# Fitting an antibody to ribosomal protein bL21

The target is large ribosomal subunit protein bL21 from Wigglesworthia glossinidia brevipalpis.

Target sequence: MYAIFKINGVQYKAKSGSVVCLNKISGDIGSTIEIKKIMALFNDEKIIFGQPFIKNSRIIATIKKHINGKKISIVKFSRRKHFKKITGYRQKLTNIKIIDICC

Starting antibody Fv: VH: QVQLVQSGAEVKKPGASVKVSCKASGYTSTNHLTHWVRQAPGQGLEWMGYILPSSGYIKYNEKFKGKATMTSDTSASTAYMELSSLRSDDTAVYYCARRSRSQGAIEYWGQGTTVTVSS VL: DIVMTQSPSTLSASVGDRVTITCKASQSIDDDLAWYQQKPGKAPKLLISDADILQSGVPSRFSGSGSGTEFTLTISSLQPDDFATYFCQQYYIAPLTFGQGTKLEIK

Predicted complex (target, then binder):
């Protein structure tokens, strides 16, 4: 079974037992989170869609670790001030383990 | 360190019910699952389900739906499991447990609560 | 449900022996496998998590290996304290399931 779920405006896909890399969320390593914003559930034979979210469903997951992702260059341009600014930014990420997808 | 202390042994007649308690101390955040595991005399271990105290969400093993009812009291850091309509084959040791902070494995176990069902 | 099958069910061995206990999962569980030791009247004790991670305070004579469907627990040189029952357990998906157990007896 797969789910499409939403956290902080971003959509993710996962199945039970998988590790999913999210944009950073707060929480201690080893703690359990509930994800209630589930947009779709896929089993072997059926697809269930939410409007926008499926009622009485949730994903149970644990936080495995917080990591730093790829370095991203952010470019600013201003014609009035005749400058180009390049800054480095490293995306902060959180790995979660999907324990159960419940409906 | 996490410590789980369970209620004492119980002797019950068939048809009665029993409520086992599990009090957590130390690392007691409500966003950690409390598992229940049973062991019949001379038998292996059976996972009964878990409760997430922060939301009250419960996952039951299908085998124990209708037999077991899990609840929690977050203000007392205590989880409960009630067994209804007791039969002699409900005689077992019942454990509460919590997983490791660093891995998914269950690490912290209560001392166990022996429930004996006899005529 | 994922069925966990241990072998052997009973193992007789002497102090100083190397013993190996196996656990087979009915489907892949990656490395989400724990090994427990249990003595009579006591709660289970976690020995190995994630198939091969030795827990703090567990003697180094214990080791775990495997991934996917086949896993082993090895005790390199048996000590008197090691005679107990051993269980594997998967935590890949609910329902969580245990092996039937392996009783390790003194020969």
């Amino acid at each position: 079974m797969y789910a499409i779920f939403k956290i902080n405006g971003v959509q993710y896909k996962a199945k039970s037992g998988s590790v999913v890399c999210l944009n950073k969320i707060s929480g201690d390593i080893g703690s359990t989170i509930e994800i209630k914003k589930i947009m779709a559930l896929f089993n072997d034979e059926k697809i269930i869609f939410g409007q926008p979210f499926i009622k009485n469903s949730r994903i149970i997951a644990t936080i495995k670790k917080h990591i730093n992702g790829k370095k991203i260059s952010i470019v600013k341009f201003s014609r009035r001030k005749h400058f180009k600014k390049i800054t480095g930014y490293r995306q902060k990420l959180t790995n979660i383990k999907i324990i159960d997808i419940c409906c | 360190q996490v410590q789980l202390v369970q209620s004492g042994a119980e002797v019950k007649k068939p048809g009665a019910s029993v409520k086992v308690s599990c009090k957590a101390s130390g690392y007691t955040s409500t966003n950690h699952l409390t598992h229940w595991v049973r062991q019949a005399p001379g038998q292996g271990l059976e996972w009964m389900g878990y409760i997430l105290p922060s939301s009250g969400y419960i996952k039951y093993n299908e085998k124990f739906k209708g037999k077991a009812t899990m609840t929690s009291d977050t203000s007392a850091s205590t989880a409960y499991m009630e067994l209804s309509s007791l039969r002699s084959d409900d005689t077992a040791v019942y454990y509460c447990a919590r997983r490791s902070r660093s891995q998914g494995a269950i690490e912290y176990w209560g001392q166990g609560t022996t429930v004996t069902v006899s005529s | 449900d994922i069925v966990m099958t241990q072998s052997p069910s009973t193992l007789s061995a002497s102090v100083g022996d190397r013993v190996t206990i196996t656990c087979k999962a009915s489907q892949s569980i990656d490395d989400d496998l724990a090994w427990y030791q249990q003595k009579p009247g006591k709660a289970p004790k976690l020995l190995i998590s994630d198939a091969d991670i030795l827990q703090s305070g567990v003697p180094s004579r214990f080791s775990g290996s495997g991934s996917g469907t086949e896993f082993t627990l090895t005790i390199s040189s048996l000590q008197p304290d090691d005679f107990a029952t051993y269980f594997c357990q998967q935590y890949y998906i609910a329902p969580l399931t245990f092996g039937q157990g392996t009783k390790l007896e003194i020969k």

None of these binders has been made or tested, so every structure and binding effect is a computed prediction.

## The heavy loops around target Gly30 and Lys64

The first candidate carries heavy p.Gln103Gly (numbering each chain sequentially), removing a CDR-H3 side chain with no stable target contact. Here the substitution keeps predicted binding steady. Glycine only grazes target Lys64, and the starting design remains the parent sequence.

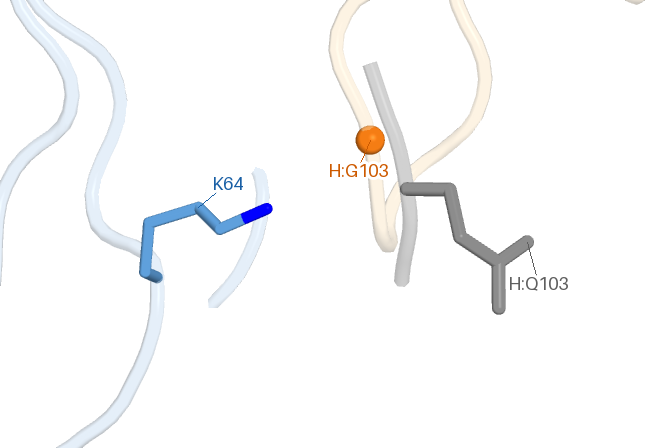
Heavy p.Gln103Gly beside target Lys64, with the old side chain gray, the new one orange and the target blue. Only one of the repeated predictions is pictured each time, with dashes for its possible hydrogen bonds; the text goes by what most predictions agree on, which may be fewer bonds.

In CDR-H1, heavy p.His32Tyr replaces a histidine resting against target Ser31. The substitution slightly enhances predicted affinity and joins the parent sequence. Tyrosine still touches target Ser31, also covers Gly30 and hydrogen-bonds to the Ile29 backbone, probably thanks to its longer reach.

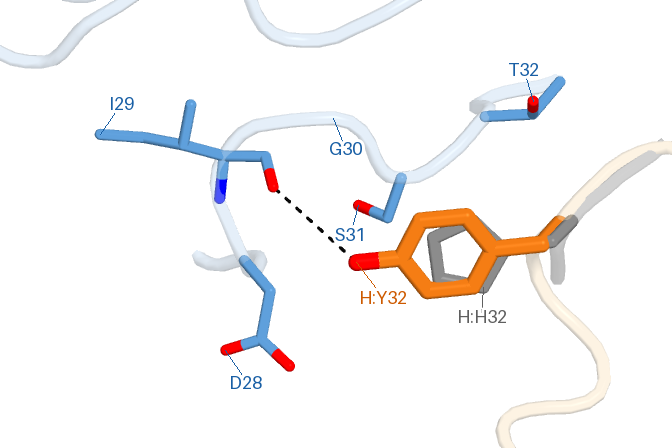
Heavy p.His32Tyr with target Asp28 through Thr32.

Heavy p.Gln103Gly returns on this background, where the glutamine still lacks a steady partner. Following the substitution, the complex shows impaired predicted binding. Glycine brushes target Gly30, while heavy Tyr32 loses its hydrogen bond to target Ile29, suggesting that a looser loop disturbs its neighbor.

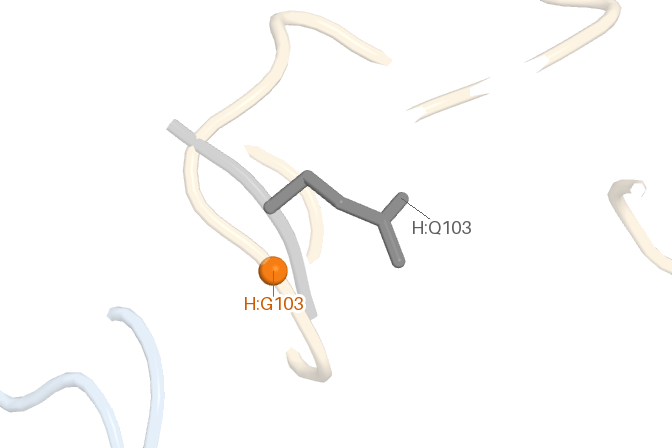
Heavy p.Gln103Gly, with no target residue near enough to draw.

Heavy p.Arg101Gly and p.Gly104Asp come together in CDR-H3. The arginine's backbone bonds to that of target Gly30, while heavy Gly104 has no lasting contact. Here the pair raises predicted binding, and both are kept. Heavy Gly101 only skims the target, but heavy Asp104 forms salt bridges with target Lys64 and Lys97. Charge pairing is a plausible cause, though this candidate cannot separate the two substitutions.

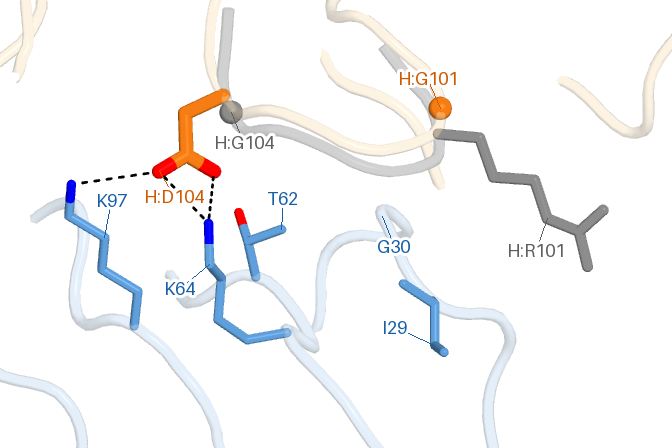
Heavy p.Arg101Gly and p.Gly104Asp with target Gly30, Lys64 and Lys97.

## Along the target strands, from Glu34 to Asp100

The next candidate combines heavy p.Tyr57Ser, heavy p.Arg99Pro and light p.Asp30Arg. The CDR-H2 tyrosine touches target Arg58, Ile60 and Cys102 and bonds to Asp100. The CDR-H3 arginine touches target Gly30 and Thr62, and the CDR-L1 aspartate has no steady partner. The combination is about neutral for predicted affinity and is set aside. Serine bonds to target Glu34 and Arg58, and the new arginine to the target Gly17 backbone, but proline loses contact. Gains and losses may cancel.

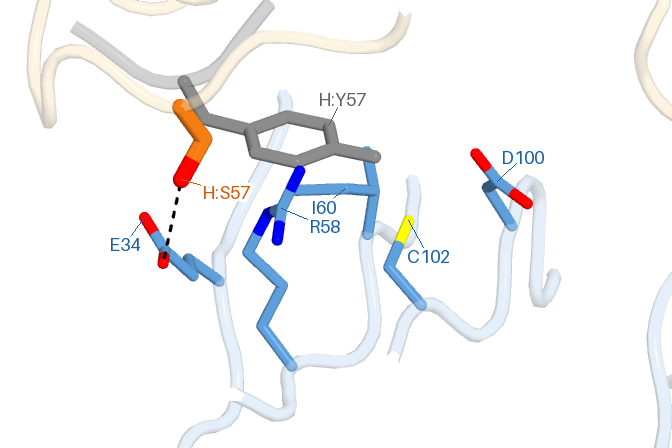
Heavy p.Tyr57Ser with target Glu34, Arg58, Ile60, Asp100 and Cys102.

Heavy p.Asp104Gln removes the charge that pairs with target Lys64 and Lys97. Following this change, the complex shows greatly impaired predicted binding. Glutamine still lies against both lysines and hydrogen-bonds to target Thr62, which suggests that contact alone cannot replace a negative charge.

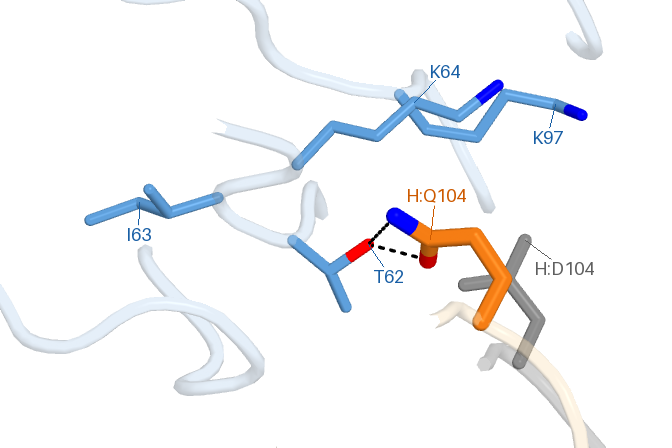
Heavy p.Asp104Gln with target Thr62, Lys64 and Lys97.

In CDR-L3, light p.Ala94Leu enlarges a residue with no consistent target contact. Here the substitution raises predicted binding and is carried forward. Leucine reaches target Asp100, probably filling spare space, and the light Tyr91 backbone gains a hydrogen bond to target Lys97.

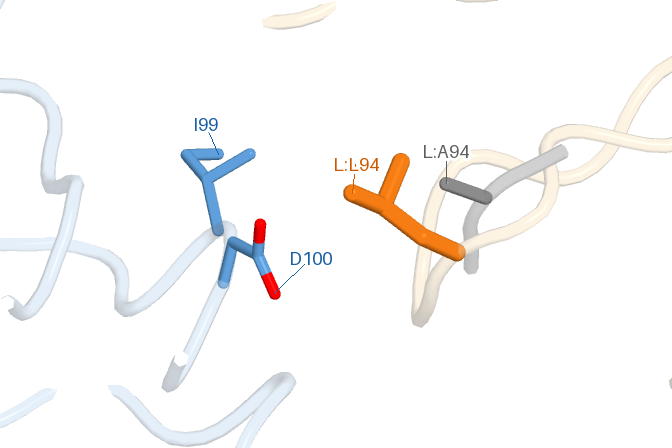
Light p.Ala94Leu with target Ile99 and Asp100.

Heavy p.Ser55Asn alters a CDR-H2 serine that hydrogen-bonds to target Glu34. The substitution reduces predicted affinity. Asparagine keeps the bond, but heavy Leu52 loses touch with that glutamate, so the larger side chain may crowd the site. New light-chain contacts with target Arg79 apparently fail to compensate.

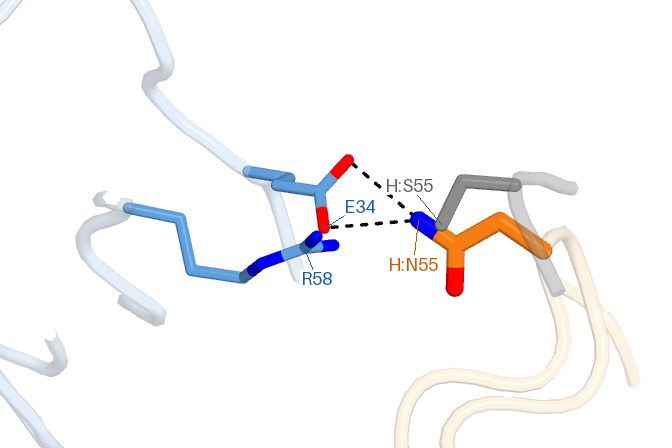
Heavy p.Ser55Asn with target Glu34 and Arg58.

Heavy p.Asp104Glu and light p.Tyr92His change an aspartate now paired with target Lys64 and a CDR-L3 tyrosine lying on target Gly17. Following both, the complex shows essentially unchanged predicted binding, so the parent sequence stands. Histidine keeps the tyrosine's contact, while glutamate trades the salt bridge for contacts with target Thr62 and Ile99. Retaining negative charge nearby may explain the tolerance.

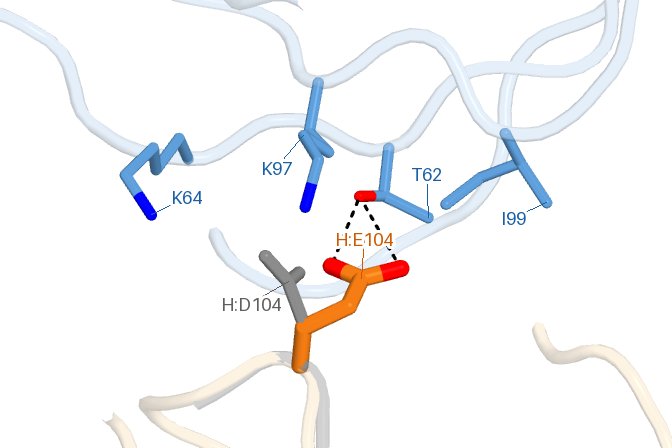
Heavy p.Asp104Glu with target Thr62, Lys64, Lys97 and Ile99.

Heavy p.Tyr57Ser now appears alone, removing the ring that rests against target Arg58, Ile60 and Cys102. Here it slightly raises predicted binding and enters the parent sequence. Serine hydrogen-bonds to target Glu34 and Arg58, and the heavy Ile58 backbone also bonds to that arginine. A small hydroxyl side chain seems to suit this charged patch.

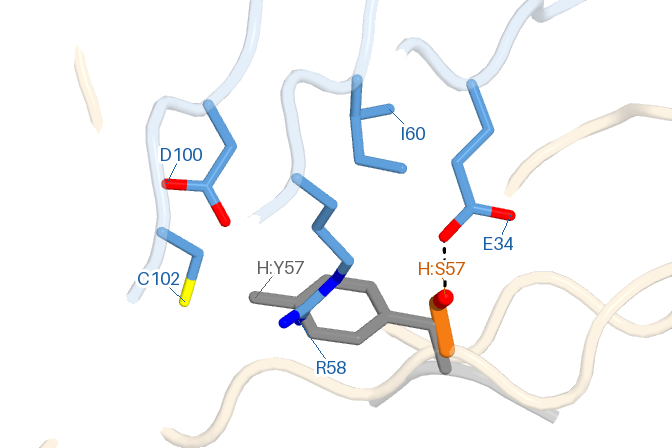
Heavy p.Tyr57Ser with target Glu34, Arg58, Ile60 and Cys102.

## Contacts with target Gly17, Thr62 and Asp100

Light p.Tyr92Leu swaps the ring covering target Gly17 for a branched hydrocarbon. The substitution is about neutral for predicted affinity and is not kept. Leucine covers the same glycine, so an aromatic ring appears unnecessary.

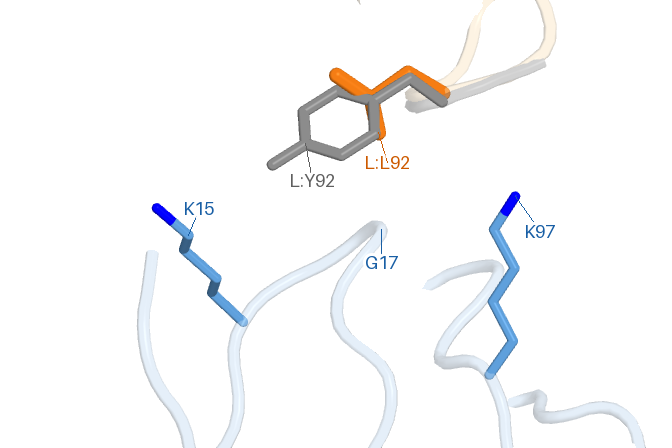
Light p.Tyr92Leu with target Lys15, Gly17 and Lys97.

Heavy p.Arg99Pro, on its own, replaces an arginine that touches target Gly30 and hydrogen-bonds to Thr62. Following the substitution, the complex shows impaired predicted binding. Proline finds no stable partner, and heavy Asp104 loses its salt bridge to target Lys97, perhaps because the rigid ring reshapes CDR-H3.

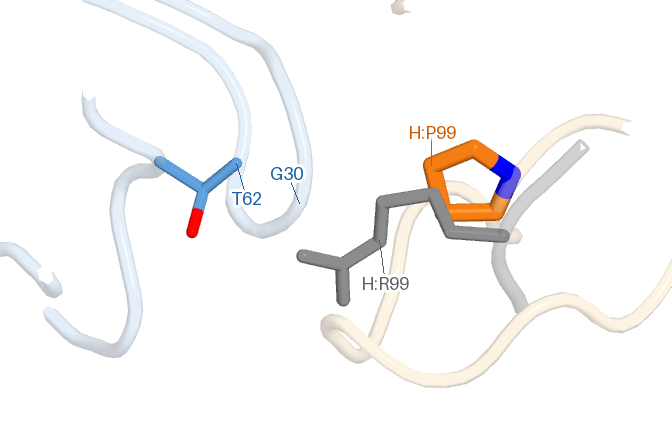
Heavy p.Arg99Pro with target Gly30 and Thr62.

Heavy p.Lys59Gln changes a CDR-H2 lysine that forms a salt bridge with target Asp100. Here the substitution keeps predicted binding steady, and lysine stays. Glutamine hydrogen-bonds to the same aspartate, apparently an adequate exchange.

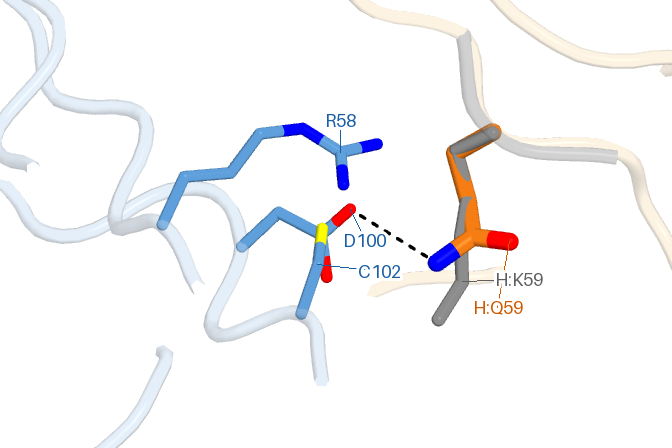
Heavy p.Lys59Gln with target Arg58, Asp100 and Cys102.

## The heavy loops facing target Ile29 through Glu34

Heavy p.Gly101Asn adds a side chain where glycine skims target Ile29 and Gly30. The substitution is roughly neutral for predicted affinity and is left behind. Asparagine touches them just as lightly, suggesting that it adds little to the interface.

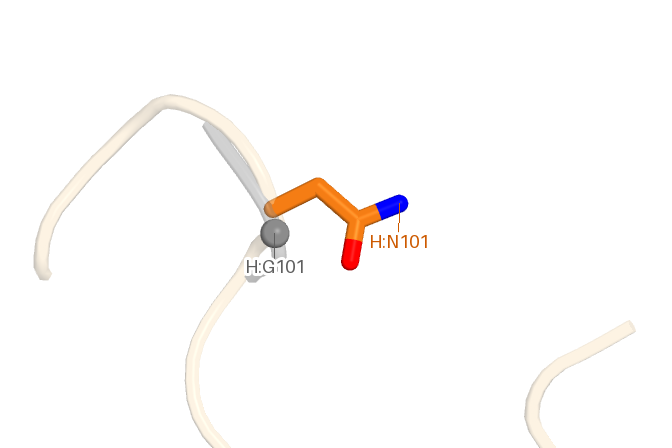
Heavy p.Gly101Asn, with no target residue close enough to show.

Another candidate joins heavy p.Ser57Thr, heavy p.Ile58Thr and light p.Tyr92Asp. The serine bonds to target Glu34 and Arg58, the isoleucine backbone bonds to target Arg58, and the tyrosine covers target Gly17. Following these substitutions, the complex shows impaired predicted binding. Heavy Thr57 still bonds to target Glu34, but neither threonine hydrogen-bonds to target Arg58, and the aspartate hardly reaches target Gly17. Any of these losses could contribute.

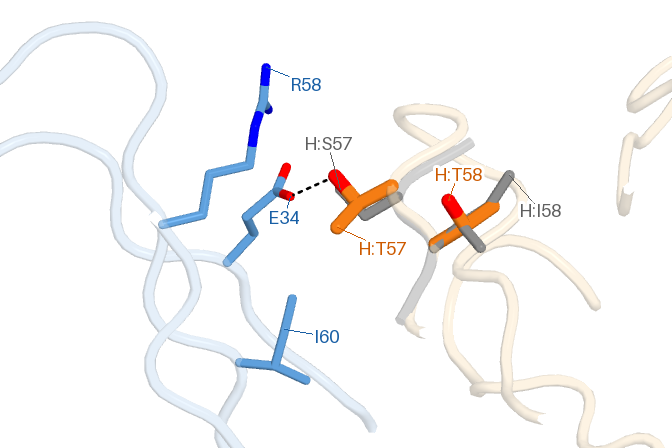
Heavy p.Ser57Thr and p.Ile58Thr with target Glu34, Arg58 and Ile60.

Heavy p.Leu52Asn puts a polar amide in place of the CDR-H2 leucine lying against target Thr32. Here the substitution sharply lowers predicted binding. The modelled arrangement is too uncertain for contacts to explain the result, though losing a nonpolar surface is one possibility.

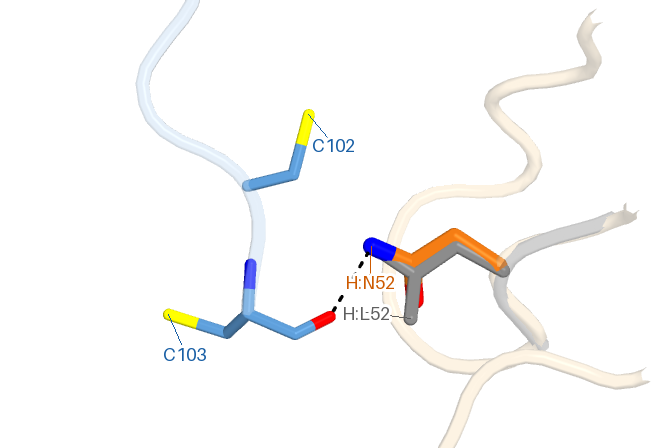
Heavy p.Leu52Asn with target Cys102 and Cys103, the old binder overlaid on the new pose.

Heavy p.Leu52Tyr comes with light p.Asp30Arg and light p.Ile93Leu. The leucine touches target Thr32, the aspartate has no steady partner, and the CDR-L3 isoleucine touches target Ser16. The combination slightly enhances predicted affinity, and all three are kept. Tyrosine lies against target Thr32 and Glu34 and bonds to the Thr32 backbone, arginine bonds to the target Gly17 backbone, and light Leu93 stays on target Ser16. The added hydrogen bonds may help, but no substitution can take sole credit.

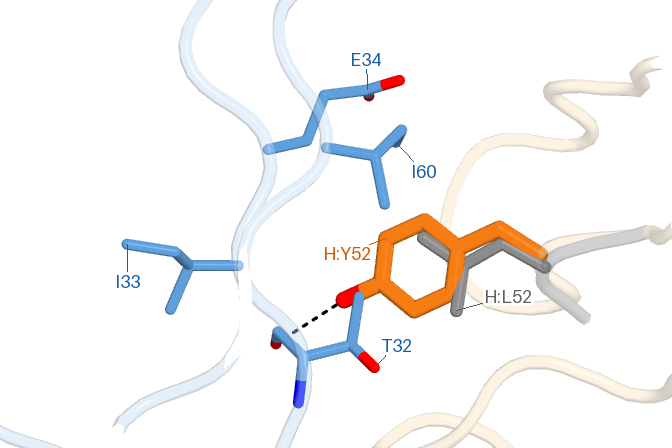
Heavy p.Leu52Tyr with target Thr32, Ile33, Glu34 and Ile60.

## The whole interface

This last candidate is the best overall, with a confidently modelled interface and far better predicted binding than the start. It carries heavy p.His32Tyr, p.Leu52Tyr, p.Tyr57Ser, p.Arg101Gly and p.Gly104Asp, plus light p.Asp30Arg, p.Ile93Leu and p.Ala94Leu.

Final sequence: VH: QVQLVQSGAEVKKPGASVKVSCKASGYTSTNYLTHWVRQAPGQGLEWMGYIYPSSGSIKYNEKFKGKATMTSDTSASTAYMELSSLRSDDTAVYYCARRSGSQDAIEYWGQGTTVTVSS VL: DIVMTQSPSTLSASVGDRVTITCKASQSIRDDLAWYQQKPGKAPKLLISDADILQSGVPSRFSGSGSGTEFTLTISSLQPDDFATYFCQQYYLLPLTFGQGTKLEIK

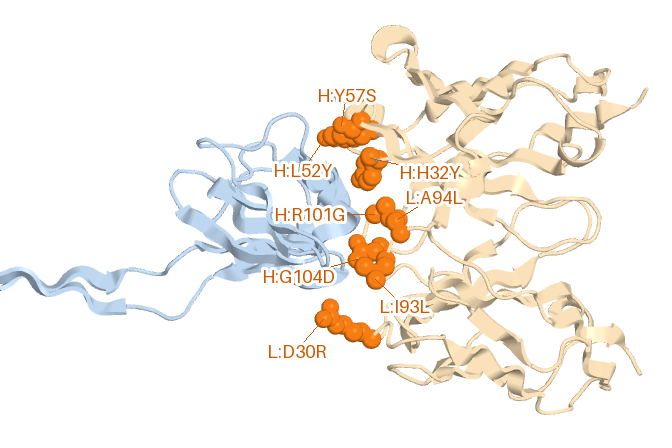
The final complex, with the target pale blue, the binder pale orange and side chains that differ from the start as orange spheres.

The predictions most strongly favor a negative charge at heavy position 104, near target Lys64 and Lys97, and a sizeable hydrophobic or aromatic side chain at heavy 52, over target Thr32. They prefer small serines at heavy 55 and 57, by target Glu34 and Arg58, and leucine at light 94, against target Asp100. Tyrosine at heavy 32 offers a smaller predicted gain. There is more freedom at heavy 59 (lysine or glutamine), heavy 101 (glycine or asparagine) and light 92 (tyrosine or leucine).

The same predictions argue against glutamine at heavy 104, asparagine at heavy 52 or 55, proline at heavy 99 and, once heavy Tyr32 is present, glycine at heavy 103.